Scientist: A leucine on a short helix sits amid this site on an (S)-ureidoglycine aminohydrolase cupin domain-containing protein from Pseudomonadota.

The target is MSITQLSTSLRQQDMQAIGPVTNLGAIIESGDVQAYALGTFGAPTDPVSAGYFGVTRGVFRMTYPFNEQATVVHGVVKLTDVAAGTSVTYRAGDSWFVTQGTEVLWEIESDFFIKHFFAVVK

The starting nanobody is EVQLVESGGGLVQPGRSLTLSCAASGFTLSNLMAGWYRQAPGKQRELVAAIFNDEGYYADSVKGRFTISRDNAKNSIYLQMNSLRPEDTALYYCAAAPAFNFRNPEYWGQGTQVTVSS

Folding the sequences together gives this model.
Amino acid sequence: MSITQLSTSLRQQDMQAIGPVTNLGAIIESGDVQAYALGTFGAPTDPVSAGYFGVTRGVFRMTYPFNEQATVVHGVVKLTDVAAGTSVTYRAGDSWFVTQGTEVLWEIESDFFIKHFFAVVK
Amino acid sequence: EVQLVESGGGLVQPGRSLTLSCAASGFTLSNLMAGWYRQAPGKQRELVAAIFNDEGYYADSVKGRFTISRDNAKNSIYLQMNSLRPEDTALYYCAAAPAFNFRNPEYWGQGTQVTVSS
């Protein structure tokens, strides 16, 4: 199959729990921030991969290990580009692109948040 | 002290099997992505296999022959290497990192040599 449909009705129970975001290299600022995943292309070890990422309410920081395009599927997140000091709030249907090496503060402002991402490692 | 210690390397004939082990001390392996890299003489280090959340990931050259597993009670991972070929000859390193950072692992072992020769 060469076309994969990406559902916008996906729920937390459809995803695999992968532990706290610290298992992924993030630093938790507040909350019990638990991560969820469901792959849609490739593997996490591949230079190109895609999937759904889900996360519970809280605040965490990460330095992006890849270039990423992402679209919000569910929930609300405020992202702050730490170096620039600029923040934007994203909701379902909104998208961003973030470059590898960018430090981002994540503030999850809904009970659960889901994005679909496409990641490329340089 | 934080360590990854590999064992199980050796000299084997083509077609035979070998099991590599890697034990972690000073940190908990079950929360991380862990796996095996190898480096043959004159070549760049390459990913062989990795495991995260009980899901295994493999280089194309070893799919179907190698199986990675984890024993959380022993804080260890294993690489079962079947149908070994001379091209599998390399120094095998255990590595671990948070999953998004596994392409630049935080923890490395000293390596264990695997030589496949008739």

How do they meet?

Colleague: Numbering each chain sequentially, that leucine is target Leu24, touched by nanobody Phe52, Pro98 and Phe100. Nanobody Met33, Leu47, Tyr57 and Arg103 meet the target loop around Thr45. All structures are computed, and every outcome comes from comparing modelled interfaces, not from measurement.

Scientist: What about leucine in place of Asn31 and histidine in place of Phe102 in the nanobody? The originals graze target Asn23 and Thr45, respectively.

Colleague: Computed binding drops sharply from the starting parent. No reliable pose emerges, which those faint contacts don't explain.

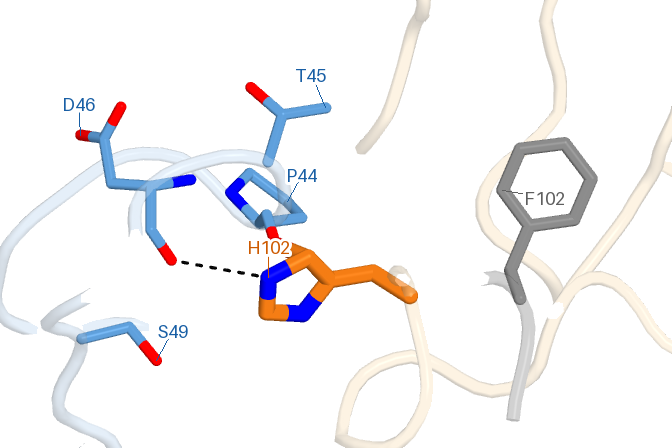
Histidine in place of Phe102 near target Thr45, with the old side chain gray, the new orange and the target blue. Here and below, any dashes link polar atoms that lie close in one sampled model; the text follows the consensus of the predictions, so the two can differ.

Scientist: And leucine in place of both Ala99 and Asn101, in CDR3? Ala99 shares a backbone hydrogen bond with target Asn23; Asn101 brushes target Leu24, Gly25 and Pro65.

Colleague: That is predicted to boost binding and becomes the parent. Leu99 keeps the bond and adds target Leu24 and Pro44, while Leu101 meets target Gly25. Nanobody Phe100 gains a backbone bond to target Leu24, though some packing elsewhere goes. Added hydrophobic burial probably helps, through either mutation or both.

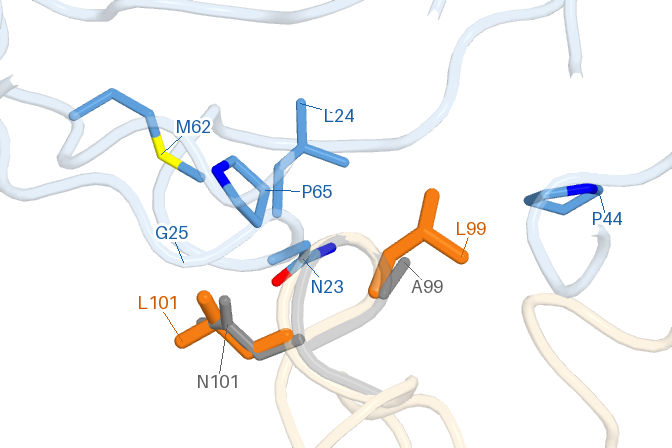
Leucines in place of Ala99 and Asn101, with target Asn23, Leu24, Gly25 and Pro44.

Scientist: Phenylalanine in place of Leu99, with proline in place of Phe100? Both originals make those backbone bonds, and Phe100 lies against target Leu24, Met62 and Phe66.

Colleague: This design is expected to be a much weaker binder. The pose shifts, both residues reach target Phe117, and both bonds vanish. Proline has no amide hydrogen to donate, and the ring at 99 may crowd the site.

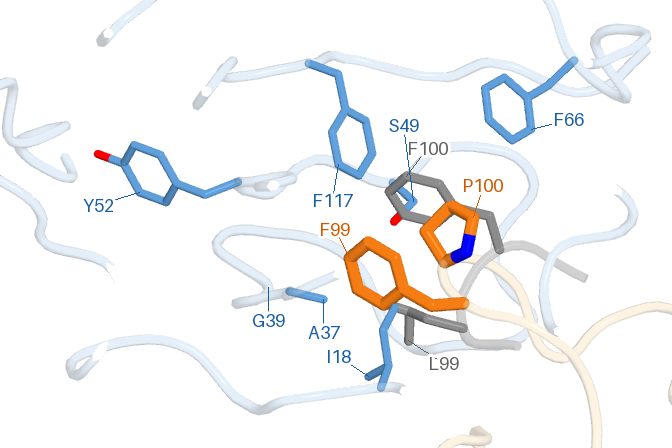
Phenylalanine in place of Leu99 and proline in place of Phe100 near target Phe117, with the old binder overlaid on the new pose.

Scientist: In CDR2, Phe52 touches target Ile18 and Asn23. What does aspartate in its place do?

Colleague: It comes out far behind in the prediction, with no dependable placement. A short, charged group probably covers target Ile18 poorly.

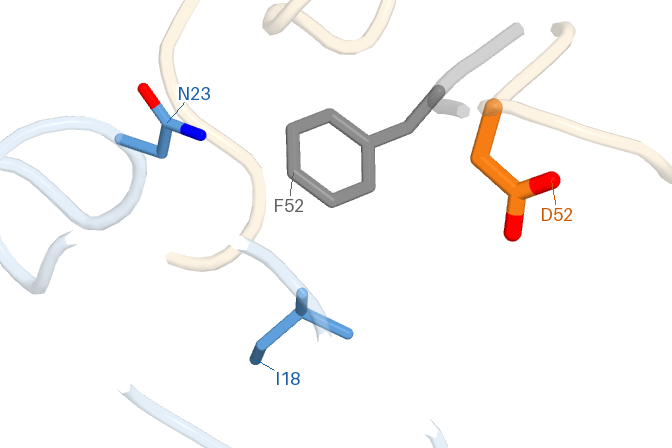
Aspartate in place of Phe52, beside target Ile18 and Asn23.

Scientist: And glutamate in place of Phe102, which only skims target Thr45?

Colleague: Computed binding goes down steeply, and the pose becomes uncertain. Repulsion from nearby target Asp46 is possible, or the ring may support CDR3's shape.

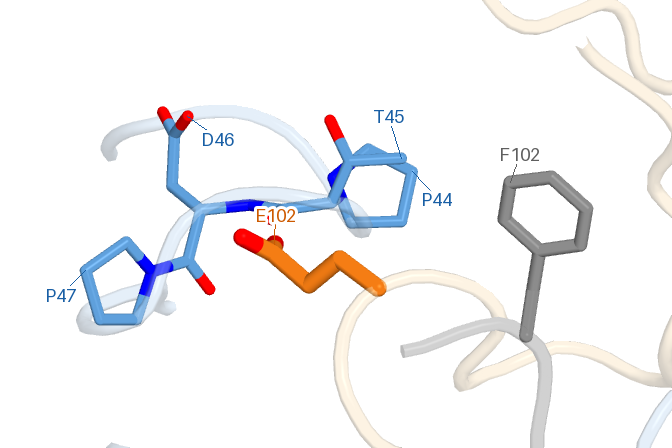
Glutamate in place of Phe102, overlaid on the parent's pose near target Thr45 and Asp46.

Scientist: Take aspartate in place of Phe100 and lysine in place of Arg103. The ring occupies the target's Leu24 patch; the arginine touches target Val121 and hydrogen-bonds to the backbone of target Pro44 and Asp46.

Colleague: The pair is predicted to diminish binding greatly. Lysine keeps arginine's contacts, but Asp100 loses the backbone bond to target Leu24. Burying its charge among hydrophobic residues is the likelier cost.

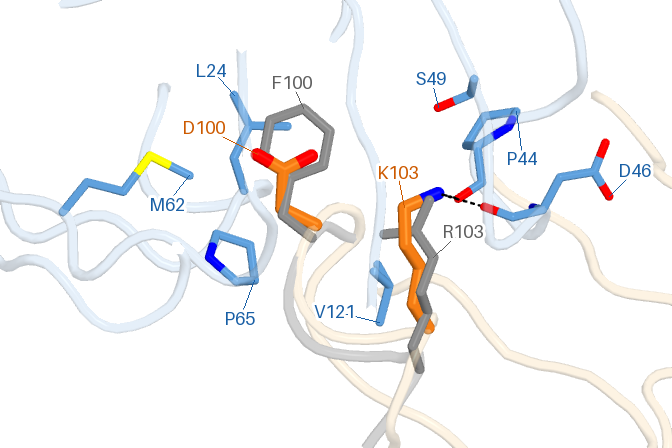
Aspartate in place of Phe100 and lysine in place of Arg103, with target Leu24, Met62 and Asp46.

Scientist: What of aspartate in place of Asn31, grazing target Asn23, and proline in place of Arg103, bonded to the target loop?

Colleague: Computed binding goes down. Asp31 stays peripheral, and Pro103 keeps target Val121 without the loop bonds. Nanobody Phe100 also loses its backbone bond, suggesting a disturbed CDR3.

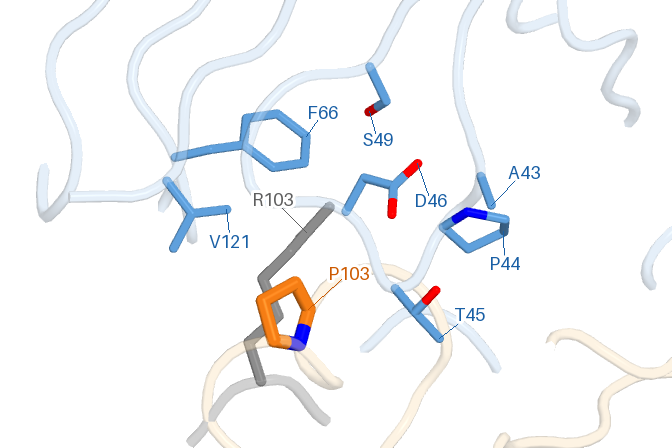
Proline in place of Arg103, with target Pro44, Asp46 and Val121.

Scientist: Then isoleucine in place of Leu101, which rests on target Gly25, and leucine in place of that same Arg103?

Colleague: It is expected to be a weaker binder. Ile101 meets target Pro65, and Leu103 meets target Thr45 and Val121. The loop bonds and nanobody Phe100's backbone bond go, possibly outweighing that packing.

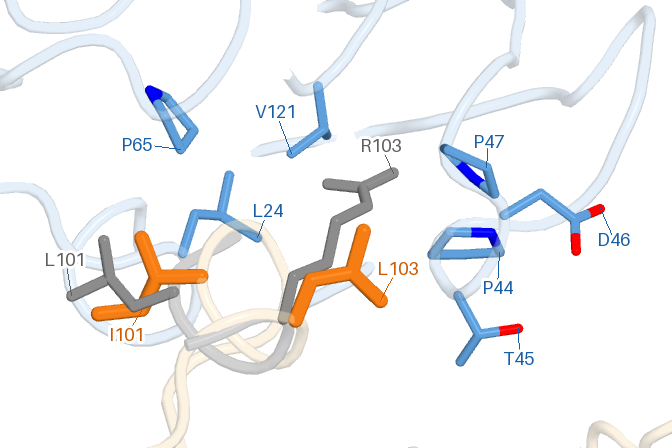
Isoleucine in place of Leu101 and leucine in place of Arg103, with target Thr45, Pro65 and Val121.

Scientist: How about leucine in place of Phe100, against target Leu24, Met62 and Phe66?

Colleague: It comes out ahead in the prediction and is the new parent. The same contacts and backbone bond persist, so they don't explain the gain; leucine may simply fit more comfortably.

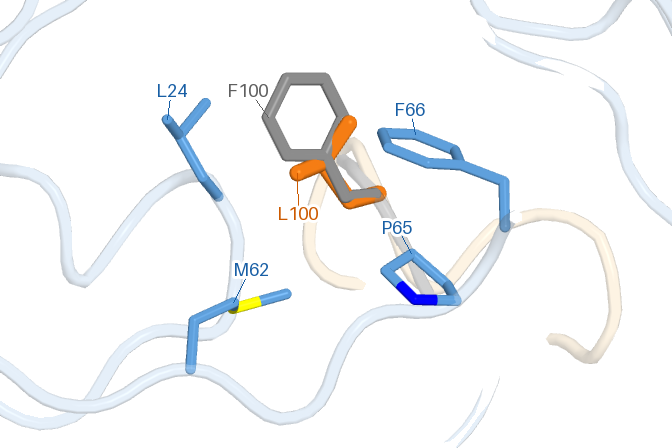
Leucine in place of Phe100, with target Leu24, Met62 and Phe66.

Scientist: And tryptophan in place of Leu99, which sits against target Leu24 and Pro44?

Colleague: Computed binding falls a long way, leaving no trustworthy pose. Together with the earlier phenylalanine design, this suggests too little room for aromatics.

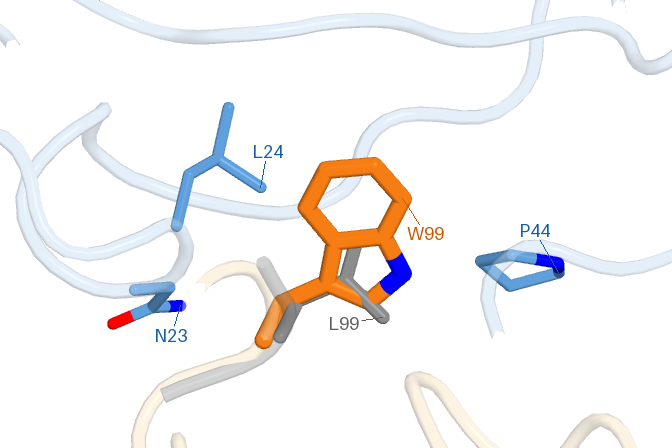
Tryptophan in place of Leu99, overlaid on the parent's pose near target Leu24 and Pro44.

Scientist: Phenylalanine in place of Tyr57, which covers target Ala43 and Pro44?

Colleague: Predicted binding is essentially unchanged, so the parent keeps tyrosine. Both contacts remain, and the hydroxyl seems dispensable.

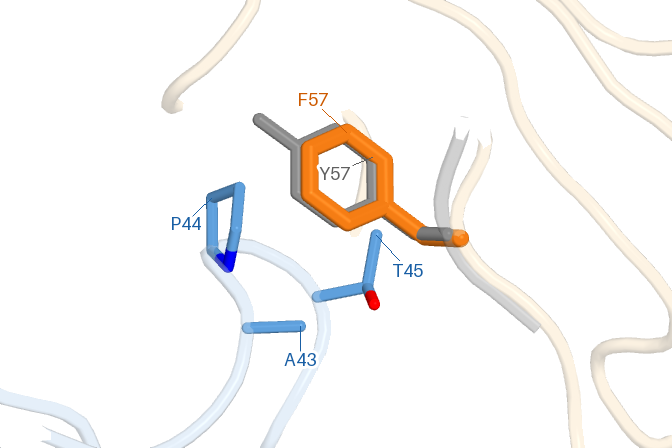
Phenylalanine in place of Tyr57, beside target Ala43 and Pro44.

Scientist: Consider proline in place of Leu101 and asparagine in place of Phe102. The originals contact target Gly25 and Thr45, respectively.

Colleague: A far weaker binder is expected, with no settled pose. Proline may distort CDR3, and losing the ring may compound that.

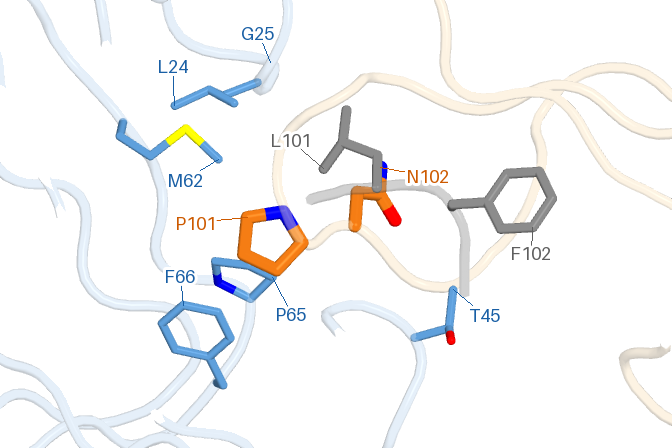
Proline in place of Leu101 and asparagine in place of Phe102, overlaid on the parent's pose near target Gly25 and Thr45.

Scientist: What about leucine in place of both Asn53 and Arg103? Asn53 hydrogen-bonds to target Gln16 and Ala17, Arg103 to target Pro44 and Asp46.

Colleague: Computed binding goes up, making this the parent. Those bonds disappear, but Leu53 covers target Ile18 and Leu103 retains target Thr45 and Val121. Nanobody Leu101 moves from target Gly25 to Pro65. Nonpolar packing apparently compensates, though Leu103 also appeared in a design that fell behind, so its own contribution is unclear.

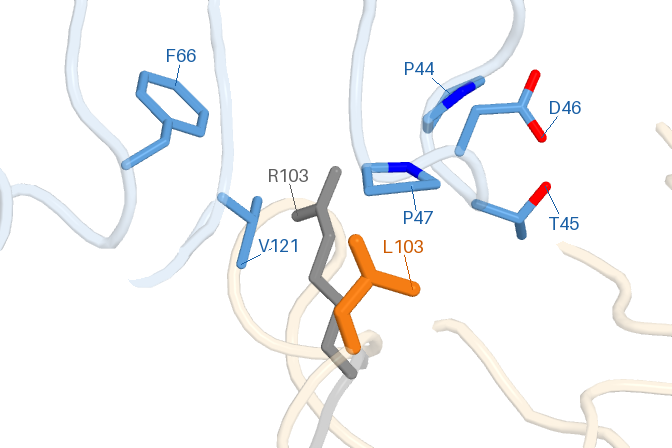
Leucine in place of Arg103, with target Thr45 and Val121.

Scientist: Valine in place of Leu101, now against target Pro65?

Colleague: That is predicted to diminish binding severely. Val101 meets target Phe66 and Val121, while nanobody Phe52 leaves target Ile18 and Asn23. Branching next to the backbone, shared with isoleucine, may reshape CDR3.

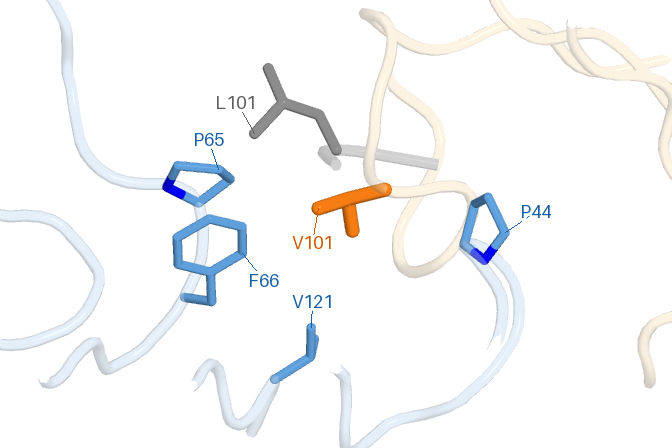
Valine in place of Leu101 near target Pro65, Phe66 and Val121, with the old binder overlaid on the new pose.

Scientist: And threonine in place of Leu53, which leans on target Ile18?

Colleague: It comes out behind in the prediction. Threonine makes no lasting target contact, probably because it is too short.

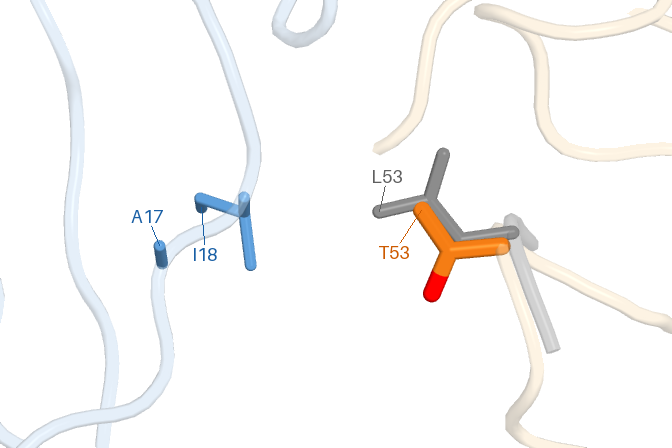
Threonine in place of Leu53, near target Ala17 and Ile18.

Scientist: Asparagine in place of both Pro98 and Phe102? The proline lies on target Leu24 and Gly25; the phenylalanine brushes target Thr45.

Colleague: Computed binding plunges, without a credible pose. CDR3 may lose both stiffness and support, but the mutations can't be separated.

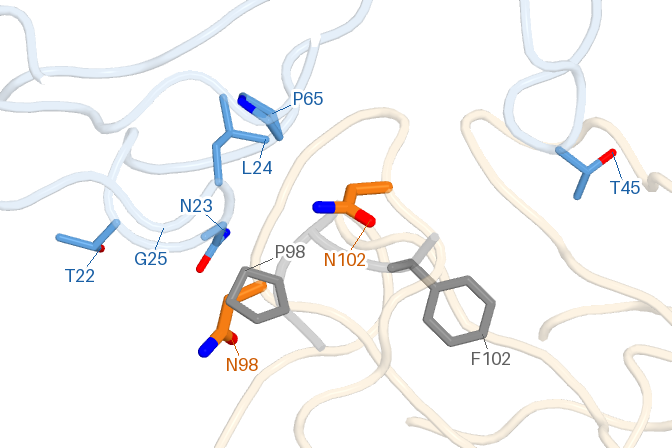
Asparagines in place of Pro98 and Phe102, with target Leu24, Gly25 and Thr45.

Scientist: What of valine in place of Leu53, on target Ile18, with phenylalanine in place of Leu100, on the target's Leu24 patch?

Colleague: The design lands far behind in the prediction. Val53 has no stable contact, and Phe100 keeps the packing but not the backbone bond. Both fit earlier hints that 53 needs reach and 100 prefers leucine.

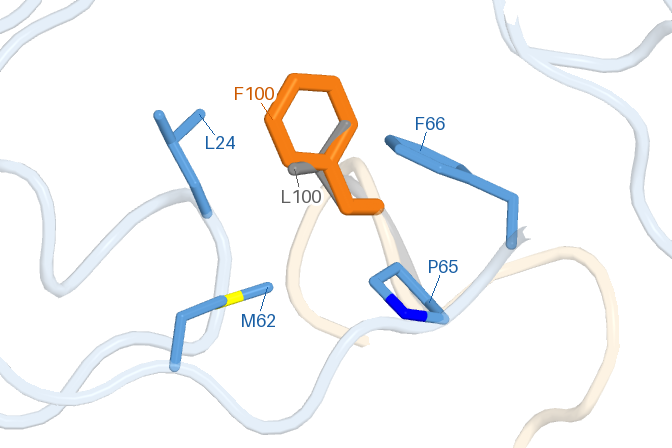
Phenylalanine in place of Leu100, with target Leu24, Met62 and Phe66.

Scientist: And tyrosine in place of Asn31, skimming target Asn23, with lysine in place of Leu100, on that same patch?

Colleague: It is expected to be a much weaker binder. No convincing pose appears. As with aspartate, charge at 100 probably suits the patch badly, though tyrosine may contribute.

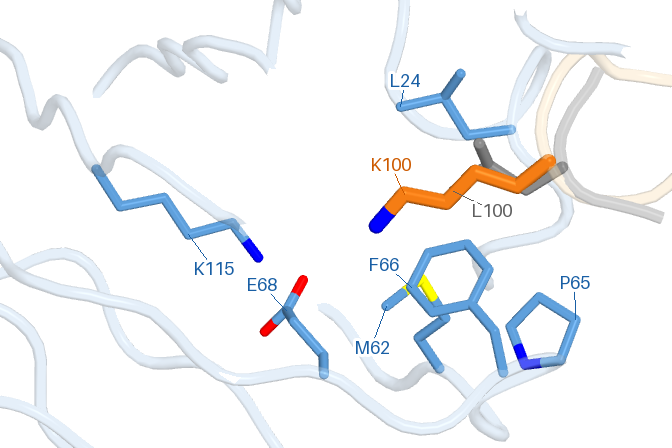
Lysine in place of Leu100, with target Leu24, Met62 and Phe66.

Scientist: Which design is best overall?

Colleague: The one with leucine at 53, 99, 100, 101 and 103. It comes out far ahead of the start in the prediction, with a confidently modelled interface.

Its sequence is EVQLVESGGGLVQPGRSLTLSCAASGFTLSNLMAGWYRQAPGKQRELVAAIFLDEGYYADSVKGRFTISRDNAKNSIYLQMNSLRPEDTALYYCAAAPLLLFLNPEYWGQGTQVTVSS

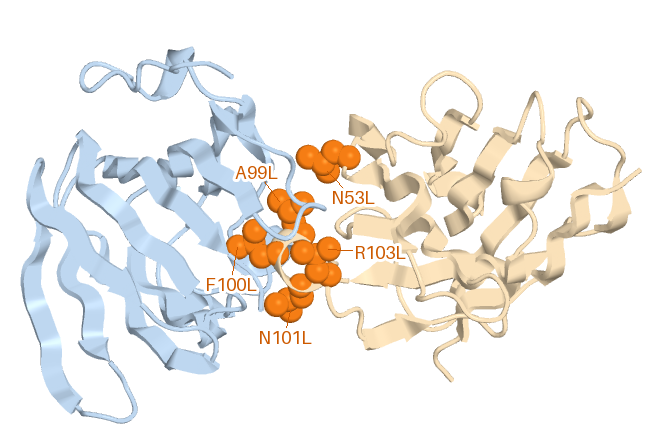
The final complex, target pale blue and nanobody pale orange, with the changed side chains as orange spheres.

Scientist: So what does this target want?

Colleague: The predictions favor hydrophobic side chains of the right shape. Nanobody Leu99 and Leu100 pack around target Leu24 while bonding to the target backbone, flanked by nanobody Pro98 and Leu101. Nanobody Phe52 and Leu53 cover target Ile18, either tyrosine or phenylalanine at 57 covers target Pro44, and leucine at 103 can serve against target Val121. They also favor keeping nanobody Phe102 despite its light contact, and avoiding charge at 52, 100 and 102, aromatics at 99, short side chains at 53, and proline or beta-branching at 101.